Student: The target is an ArnR1-like winged helix-turn-helix domain-containing protein from a Candidatus Bathyarchaeota archaeon: MLKRYIKEIYPRAYMNKVKDNPLKIKMKLENICVAHSFFILSALKLNSNPLSIPEIAREISRLTMGKITLQDQQARGPTQTLAKRGLLREIPTYYGSRKITKYVITPLGLRYLDALERFLEALKD

The starting binder is a 116-residue nanobody: EVQLQASGGGLVQAGGSLRLSCAASRSLSDFYRMGWYRQAPGKQRELVASIYDGDIAIYPDSVKGRFAISRDNAENTVYLQMNSLKPEDTAVYYCNTMDEEGNNFWGQGTQVTVSS

Predicted structure:
Amino acid sequence: MLKRYIKEIYPRAYMNKVKDNPLKIKMKLENICVAHSFFILSALKLNSNPLSIPEIAREISRLTMGKITLQDQQARGPTQTLAKRGLLREIPTYYGSRKITKYVITPLGLRYLDALERFLEALKD
Amino acid sequence: EVQLQASGGGLVQAGGSLRLSCAASRSLSDFYRMGWYRQAPGKQRELVASIYDGDIAIYPDSVKGRFAISRDNAENTVYLQMNSLKPEDTAVYYCNTMDEEGNNFWGQGTQVTVSS
């Protein structure tokens, strides 16, 4: 389901409308990248488990069949920003004294993702 | 530690309705999220409905307007009301809960078959 959505919508809508759109430029400069936010939120919506930053990056690659590949460092900032905005919830996970932060999507994050999906659908001719 | 018992599945004609129940062995107040997932043969498991604290419910477009998730805290039970069923809704339905620490718990699943 998501693969069909991303595959059919993302290349055309993203490249033809968002790339040349002043709104895309403003969103990249002021907040988080729309494309990264969409894939991070989608990965967390589709996976029932909380995910760490490396796991989010791997899930994005899996869901896009390798067409979108983020390094862990590239996923970290956008994920942390989404959490600061309440779109994700942080879940501290402990392995002995070692702490790994995992993330789960919130109801606000789900509403935001729904709005992004409708926006991307509207970019289809 | 957490046991989830799903029931209410069955065979129904297109346009019909079913109500699934998921009885939990613990208070529903222990969970951050409760939900229903489904898996058709040869497909990946997909979210059908989630319910969060404050009865905030989330649905994918494929079932929005047709399915309703609810809970009864006194009975420790989560429900999925499925209306206007389509053959595409045929799947094994699993109830799921996640606690505040991110641990997931799964029921054994119940078969829903929608005939045309």
């Amino acid at each position: 389901m998501l693969k069909r959505y991303i595959k059919e919508i993302y290349p055309r809508a993203y490249m033809n409308k968002v790339k040349d759109n002043p709104l895309k430029i403003k969103m990249k400069l002021e907040n988080i990248c729309v494309a990264h936010s969409f894939f991070i939120l989608s990965a967390l919506k589709l996976n029932s488990n909380p995910l760490s930053i490396p796991e989010i990056a791997r899930e994005i690659s899996r869901l896009t069949m390798g067409k979108i590949t983020l390094q862990d460092q590239q996923a970290r900032g956008p994920t942390q920003t989404l959490a600061k905005r309440g779109l994700l919830r942080e879940i501290p996970t402990y392995y002995g004294s070692r702490k790994i932060t995992k993330y789960v999507i919130t109801p606000l994050g789900l509403r935001y993702l729904d709005a992004l999906e409708r926006f991307l659908e509207a970019l289809k001719d | 530690e957490v046991q989830l018992q799903a029931s209410g599945g069955g065979l129904v004609q297109a346009g019909g309705s079913l109500r699934l129940s998921c009885a939990a062995s613990r208070s529903l107040s222990d969970f951050y999220r409760m939900g229903w997932y489904r898996q058709a043969p040869g497909k990946q498991r997909e979210l059908v409905a989630s319910i969060y604290d404050g009865d905030i419910a989330i649905y994918p477009d494929s079932v929005k307007g047709r399915f309703a998730i609810s809970r009864d805290n006194a009975e420790n039970t989560v429900y999925l009301q499925m209306n206007s069923l389509k053959p595409e809704d045929t799947a094994v339905y699993y109830c799921n809960t996640m606690d505040e620490e991110g641990n997931n718990f799964w029921g054994q699943g119940t078969q829903v078959t929608v005939s045309s």

Where do they meet?

Tutor: The site centres on the target's loop from N47 to P50, its strand residues R89, V104 and I105, and its helix residues P107 and L110. Binder residues R33, Y37, N104 and W106 gather around target S48, while the binder's Y32, M98 and E100 reach the strands and its CDR2 loop covers target P107 and L110. All structures and outcomes here are computed, not measured.

Student: Would you rate binder mutations M to V at position 34 and I to V at position 56, together, as positive, negative or null for affinity?

Tutor: Positive, by prediction. Position 34 has no stable target contact either way. The smaller V56 keeps target P107 and adds target L110. Binder Y52 shifts from target P107 to I105, binder I58 gains target K45, and binder K64 loses its salt bridge to target D114. CDR2 may be settling more comfortably, though neither mutation can take sole credit. This variant becomes the parent for further mutations.

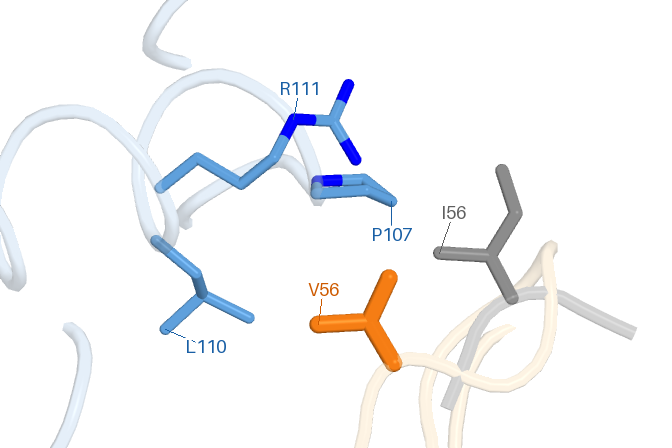
I to V at position 56 is shown beside target P107, L110 and R111, with the old side chain gray, the new one orange and target residues blue. Only one of the repeated predictions is pictured each time, with dashes for its possible hydrogen bonds; a bond that most other predictions lack is treated as absent in the text.

Student: Summarise the binding consequence of Y to F at position 32.

Tutor: Reduced binding is predicted. In CDR1, Y32 rests against target R89 and V104 and hydrogen-bonds to the backbone of target I105. Phenylalanine keeps the packing and adds target P107, while binder Y52 slips from target I105 back to P107. The hydrogen bond is gone, suggesting that the hydroxyl is worth more than the added contact. The parent stays.

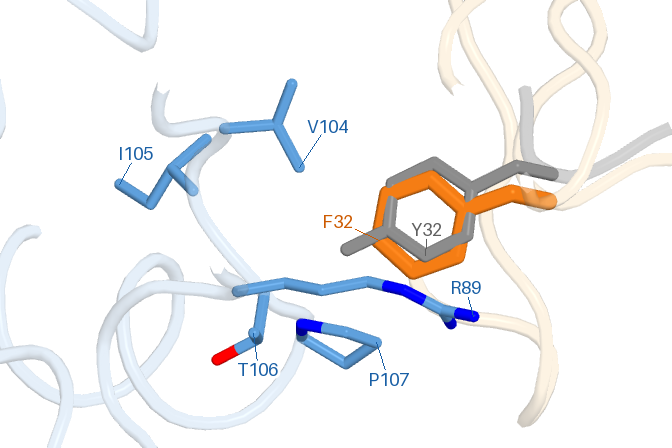
Y to F at position 32 is shown with target R89, V104, I105 and P107.

Student: What are M to L at position 98 and N to H at position 104 likely to do to binding?

Tutor: They are expected to diminish it greatly. In the parent's CDR3, M98 lies against target P50 and V104, and N104 hydrogen-bonds to target N49 and the S48 backbone. The variant cannot be placed reliably, so its contacts are unknown. A branched leucine or a bulkier histidine might spoil that fit, and neither is kept.

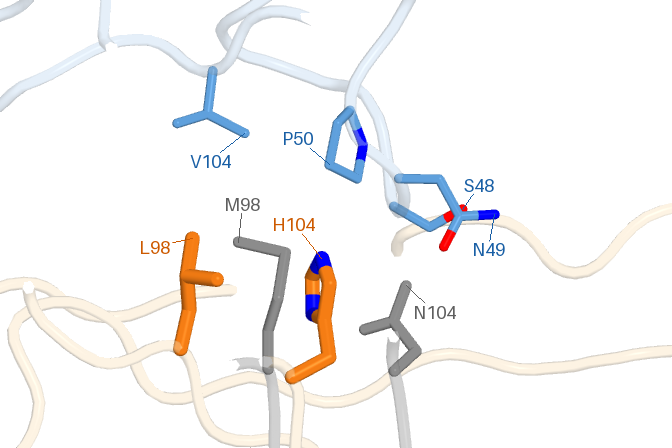
M to L at position 98 and N to H at position 104 appear with target S48, N49, P50 and V104.

Student: If we introduce E to Q at position 100, should we expect the binder to improve?

Tutor: Yes, improvement is expected. Binder E100 leans on target R89 and forms a salt bridge with it. Glutamine trades these for a neutral hydrogen bond, keeping the existing backbone bond. The contacts don't explain why that trade helps, but Q100 joins the parent.

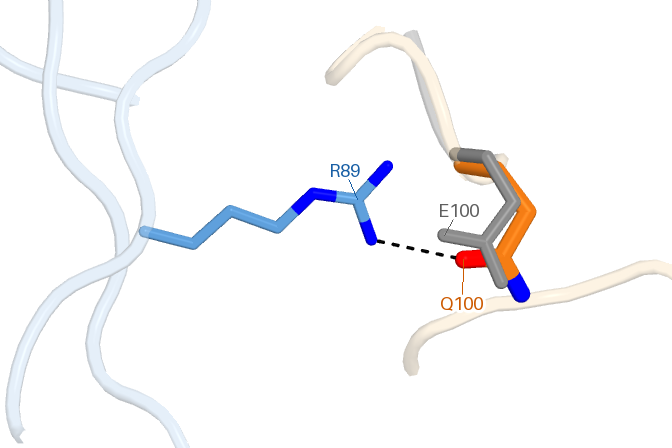
E to Q at position 100 is shown beside target R89.

Student: How would you rate Y to F at position 32 with R to K at position 33?

Tutor: Strongly negative for predicted affinity. F32 again lacks the bond to target I105. Binder R33 lies against target S48 and hydrogen-bonds to its backbone, whereas lysine only grazes target N47 and S48. Since F32 alone costs less in the earlier parent, losing arginine's longer reach probably adds to the damage. Both mutations are dropped.

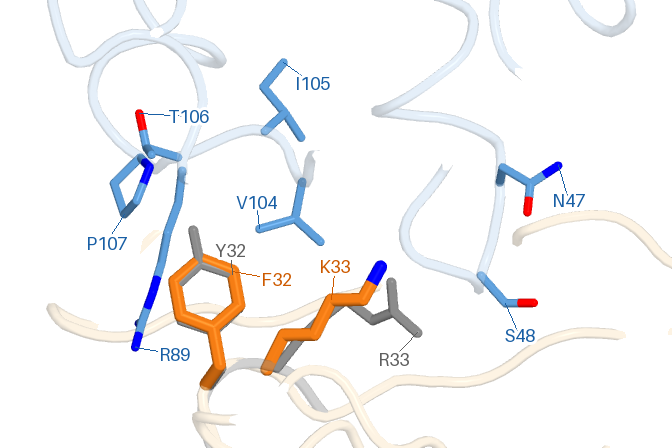
Y to F at position 32 and R to K at position 33 appear with target N47, S48, R89, V104 and I105.

Student: Sum up the effect of R to T at position 33.

Tutor: Greatly reduced binding is predicted. The short threonine loses both the packing and the hydrogen bond at target S48, and binder V56 lets go of target L110. This single mutation supports R33 as an anchor on the target loop, and the parent keeps it.

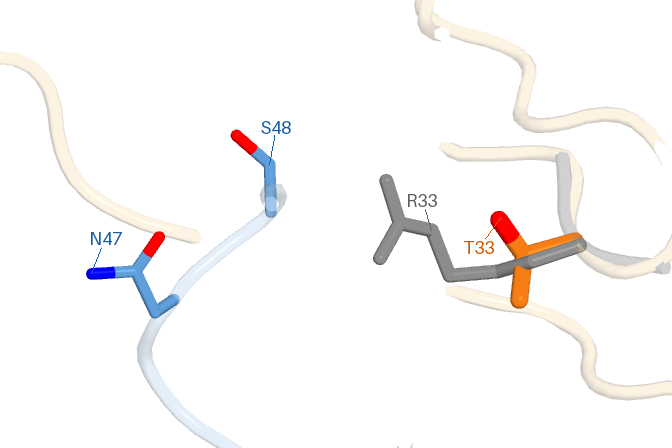
R to T at position 33 is shown near target N47 and S48.

Student: What is Y to A at position 32, with M to I at position 98, likely to do?

Tutor: Sharply diminish binding, according to the prediction, and no dependable complex emerges. Alanine removes the ring and hydroxyl that meet target R89, V104 and I105, while isoleucine puts a branch where flexible methionine meets target P50 and V104. Disturbing both partners of target V104 may be the trouble. The parent stands.

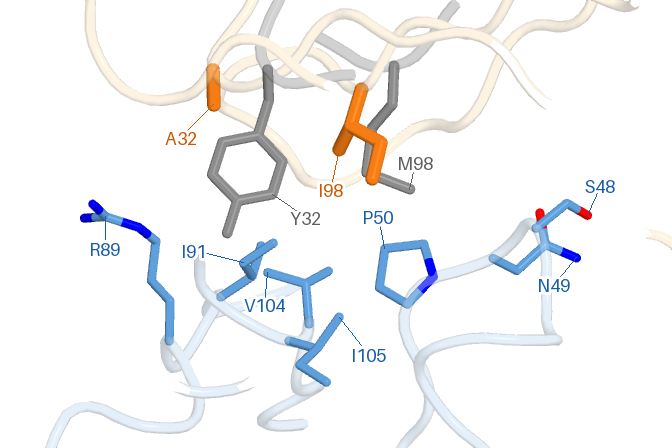
Y to A at position 32 and M to I at position 98 appear with target P50, R89, V104 and I105.

Student: Should we expect improvement from G to P at position 102?

Tutor: No, expect a steep decline. Proline turns this CDR3 glycine's glancing contact with target P50 and I91 into real packing, but binder Y32 loses target R89. Proline restricts the backbone, so it may bend the loop in a way that outweighs the added contact. Glycine stays.

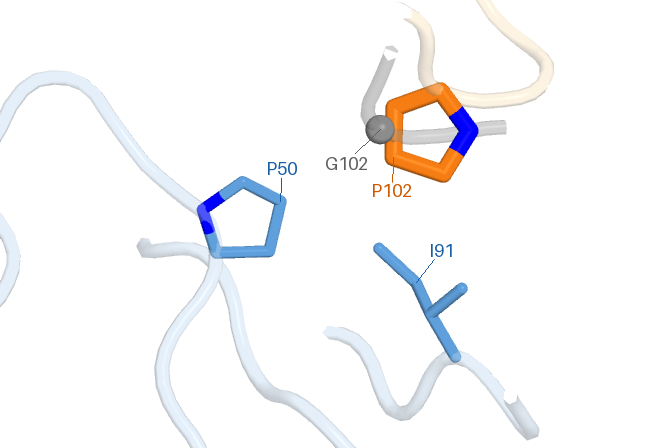
G to P at position 102 is shown with target P50 and I91.

Student: Rate D to E at position 53 together with A to K at position 57.

Tutor: Positive for predicted affinity. Both sit in CDR2. D53 only brushes target P107, and the longer E53 brushes target R89 as well, while position 57 has no lasting contact before or after. A weak attraction between glutamate and that arginine is possible, but such faint contacts don't settle the cause. Both mutations enter the parent.

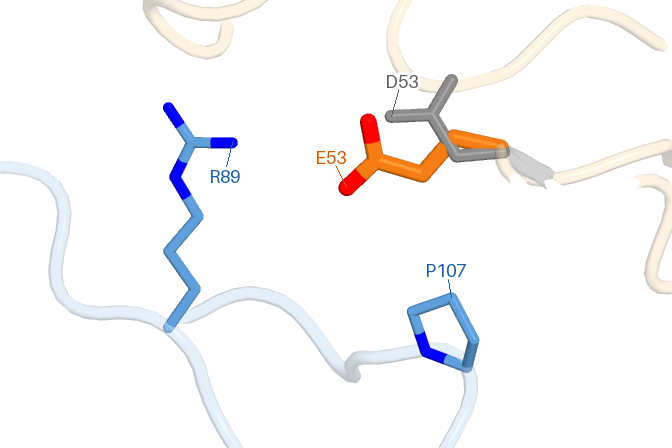
D to E at position 53 is shown near target R89 and P107.

Student: What is the binding consequence of E to D at position 53 with V to D at position 56?

Tutor: Much weaker binding is predicted. D53 loses the faint contacts, and D56 exchanges target L110 for P107 and a salt bridge with target R111. Binder Y52 moves from target I105 to P107, and binder Q44 loses its packing against target R62. A charge beside this hydrophobic patch may cost more than the salt bridge repays, although position 53 could contribute. Neither is carried forward.

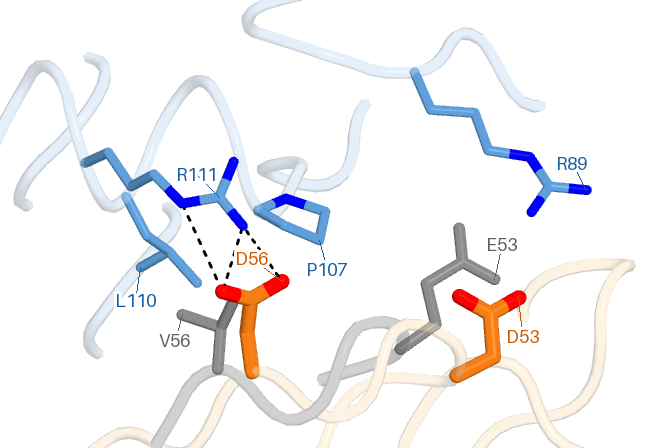
E to D at position 53 and V to D at position 56 appear with target R89, P107, L110 and R111.

Student: What's N to R at position 103 likely to do to binding?

Tutor: Likely nothing, the prediction says. Neither side chain holds a contact with the target, which presumably lets this CDR3 position accept the added size and charge. The parent keeps N103.

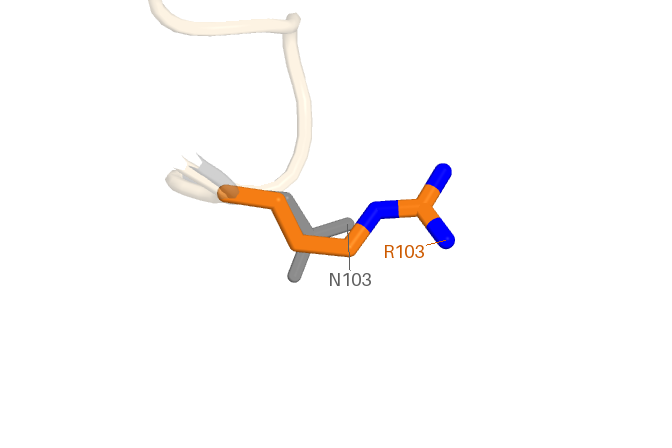
N to R at position 103 is shown with no target residue close enough to draw.

Student: If we introduce Y to G at position 52, should the binder improve?

Tutor: No, a large decline is expected. The parent's Y52 covers target I105 and L110, and the variant has no trustworthy placement. Glycine has no side chain to bury against those hydrophobic residues, which probably removes a main support for CDR2. Tyrosine stays.

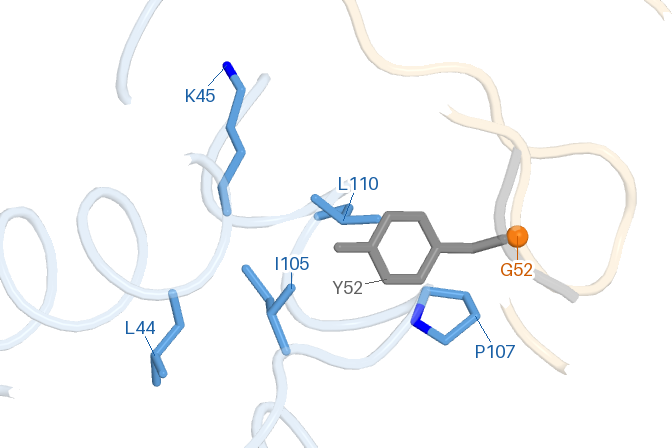
Y to G at position 52 is laid onto the parent's pose beside target I105, P107 and L110.

Student: Positive, negative or null: Y to N at position 32 with G to I at position 102?

Tutor: Very negative, by prediction, with the binding geometry left uncertain. Asparagine can hydrogen-bond but probably cannot replace a ring spanning target R89 and V104. Isoleucine may also crowd target P50 and I91, which glycine only skims. The two effects can't be separated, and the parent is unchanged.

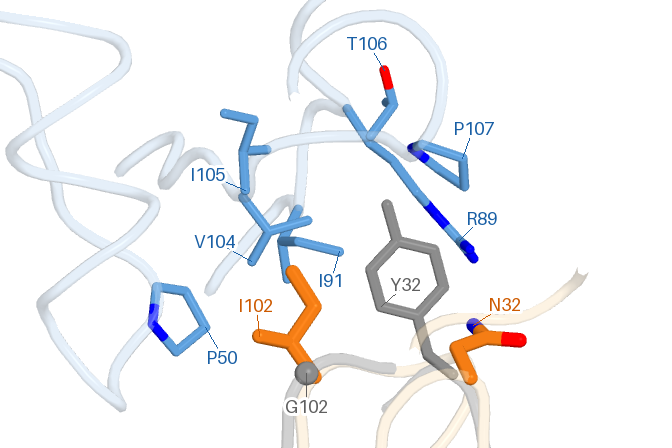
Y to N at position 32 and G to I at position 102 are overlaid on the parent's pose near target P50, R89, I91 and V104.

Student: Summarise the variant with Y to L at position 52 and M to V at position 98.

Tutor: Greatly reduced binding is expected. L52 still reaches target I105 and L110, but V98 leaves target P50 and V104 for S48. Binder R33 and N104 lose their bonds to the target's S48 backbone, which binder Y37 picks up, and R33 bonds instead to the backbones of target L44 and K45. Binder Y32 also loses target R89. The smaller side chains seem to let the interface slide into a poorer arrangement, so neither is kept.

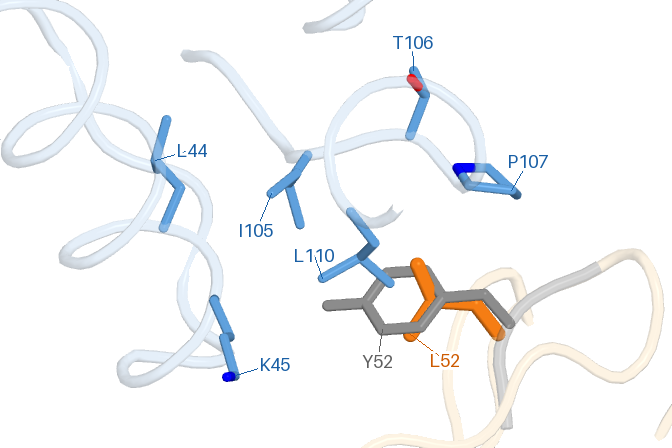
Y to L at position 52 is shown with target L44, K45, I105 and L110.

Student: What are R to Y at position 33 and Y to L at position 52 likely to do?

Tutor: Diminish predicted binding severely, leaving no reliable complex to inspect. A rigid tyrosine may be unable to copy arginine's hold on target S48, and leucine offers target I105 and L110 less surface than the ring does. The parent remains.

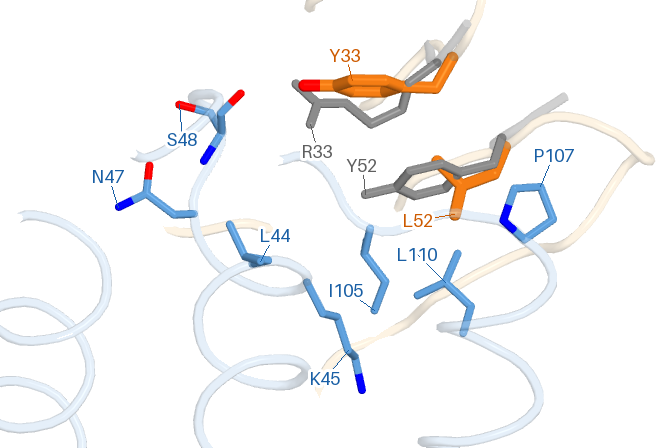
R to Y at position 33 and Y to L at position 52 are laid onto the parent's pose near target S48, I105 and L110.

Student: Should R to E at position 33 with N to S at position 104 improve the binder?

Tutor: No, expect a major decline. Both parent residues hydrogen-bond to the target's S48 backbone, and the variant's contacts cannot be assigned with confidence. Glutamate cannot donate hydrogen bonds as arginine does, and serine may be too short to span target S48 and N49. Both are set aside.

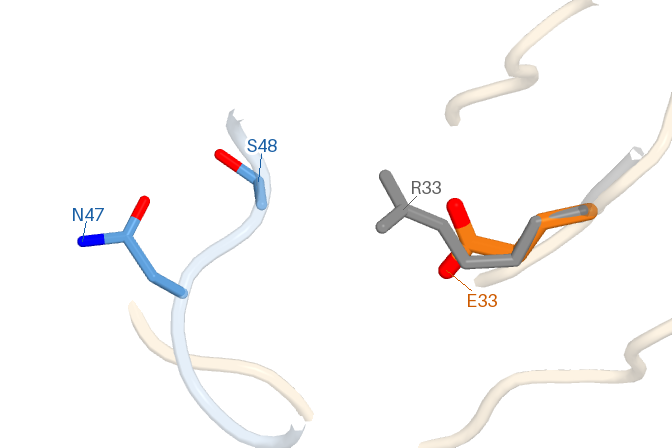
R to E at position 33 is overlaid on the parent's pose beside target N47 and S48.

Student: Rate R to Y at position 33 with E to D at position 53.

Tutor: Strongly negative in the prediction, with no convincing placement on the target. The parent's R33 holds target S48, whereas its E53 only skims target R89 and P107. That makes position 33 the likelier cause, in line with the threonine variant, but this pair doesn't isolate it. Neither is kept.

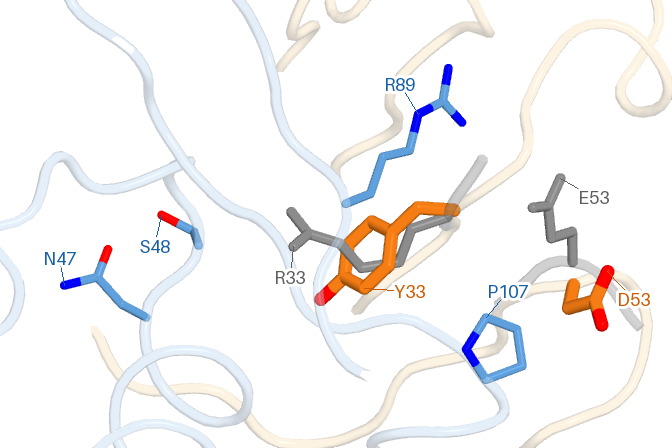
R to Y at position 33 and E to D at position 53 are laid onto the parent's pose near target N47, S48, R89 and P107.

Student: Which design comes out best overall?

Tutor: The current parent, carrying M to V at position 34, D to E at position 53, I to V at position 56, A to K at position 57 and E to Q at position 100. It is predicted to bind far better than the start, with a confidently modelled interface: EVQLQASGGGLVQAGGSLRLSCAASRSLSDFYRVGWYRQAPGKQRELVASIYEGDVKIYPDSVKGRFAISRDNAENTVYLQMNSLKPEDTAVYYCNTMDQEGNNFWGQGTQVTVSS

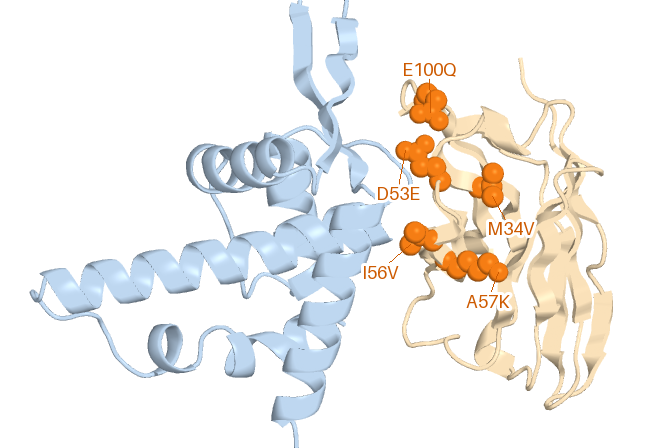
The final complex is shown with the target pale blue, the binder pale orange and side chains that differ from the start as orange spheres.

Student: So what does this target want from a binder?

Tutor: The predictions favor hydrogen-bond donors for the target's S48 backbone, namely binder R33 and N104, with the framework's Y37 and W106 packed alongside. Against the target's strands they favor binder Y32 with both ring and hydroxyl, flexible M98 and neutral Q100. Around target L110 they favor hydrophobic cover from binder Y52, V56 and I58. The framework adds further contacts: Q44 with target R62, L47 with target L46, and D61 with target M1 and R4.

They argue against replacing binder R33, trimming Y32, stripping the side chain from position 52 or putting proline at 102. From paired mutations only, they also discourage branched residues at 98, substitutes for N104 and a negative charge at 56. Above all, they favor preserving the hydrogen bonds to the target's backbone over gaining new contacts at their expense.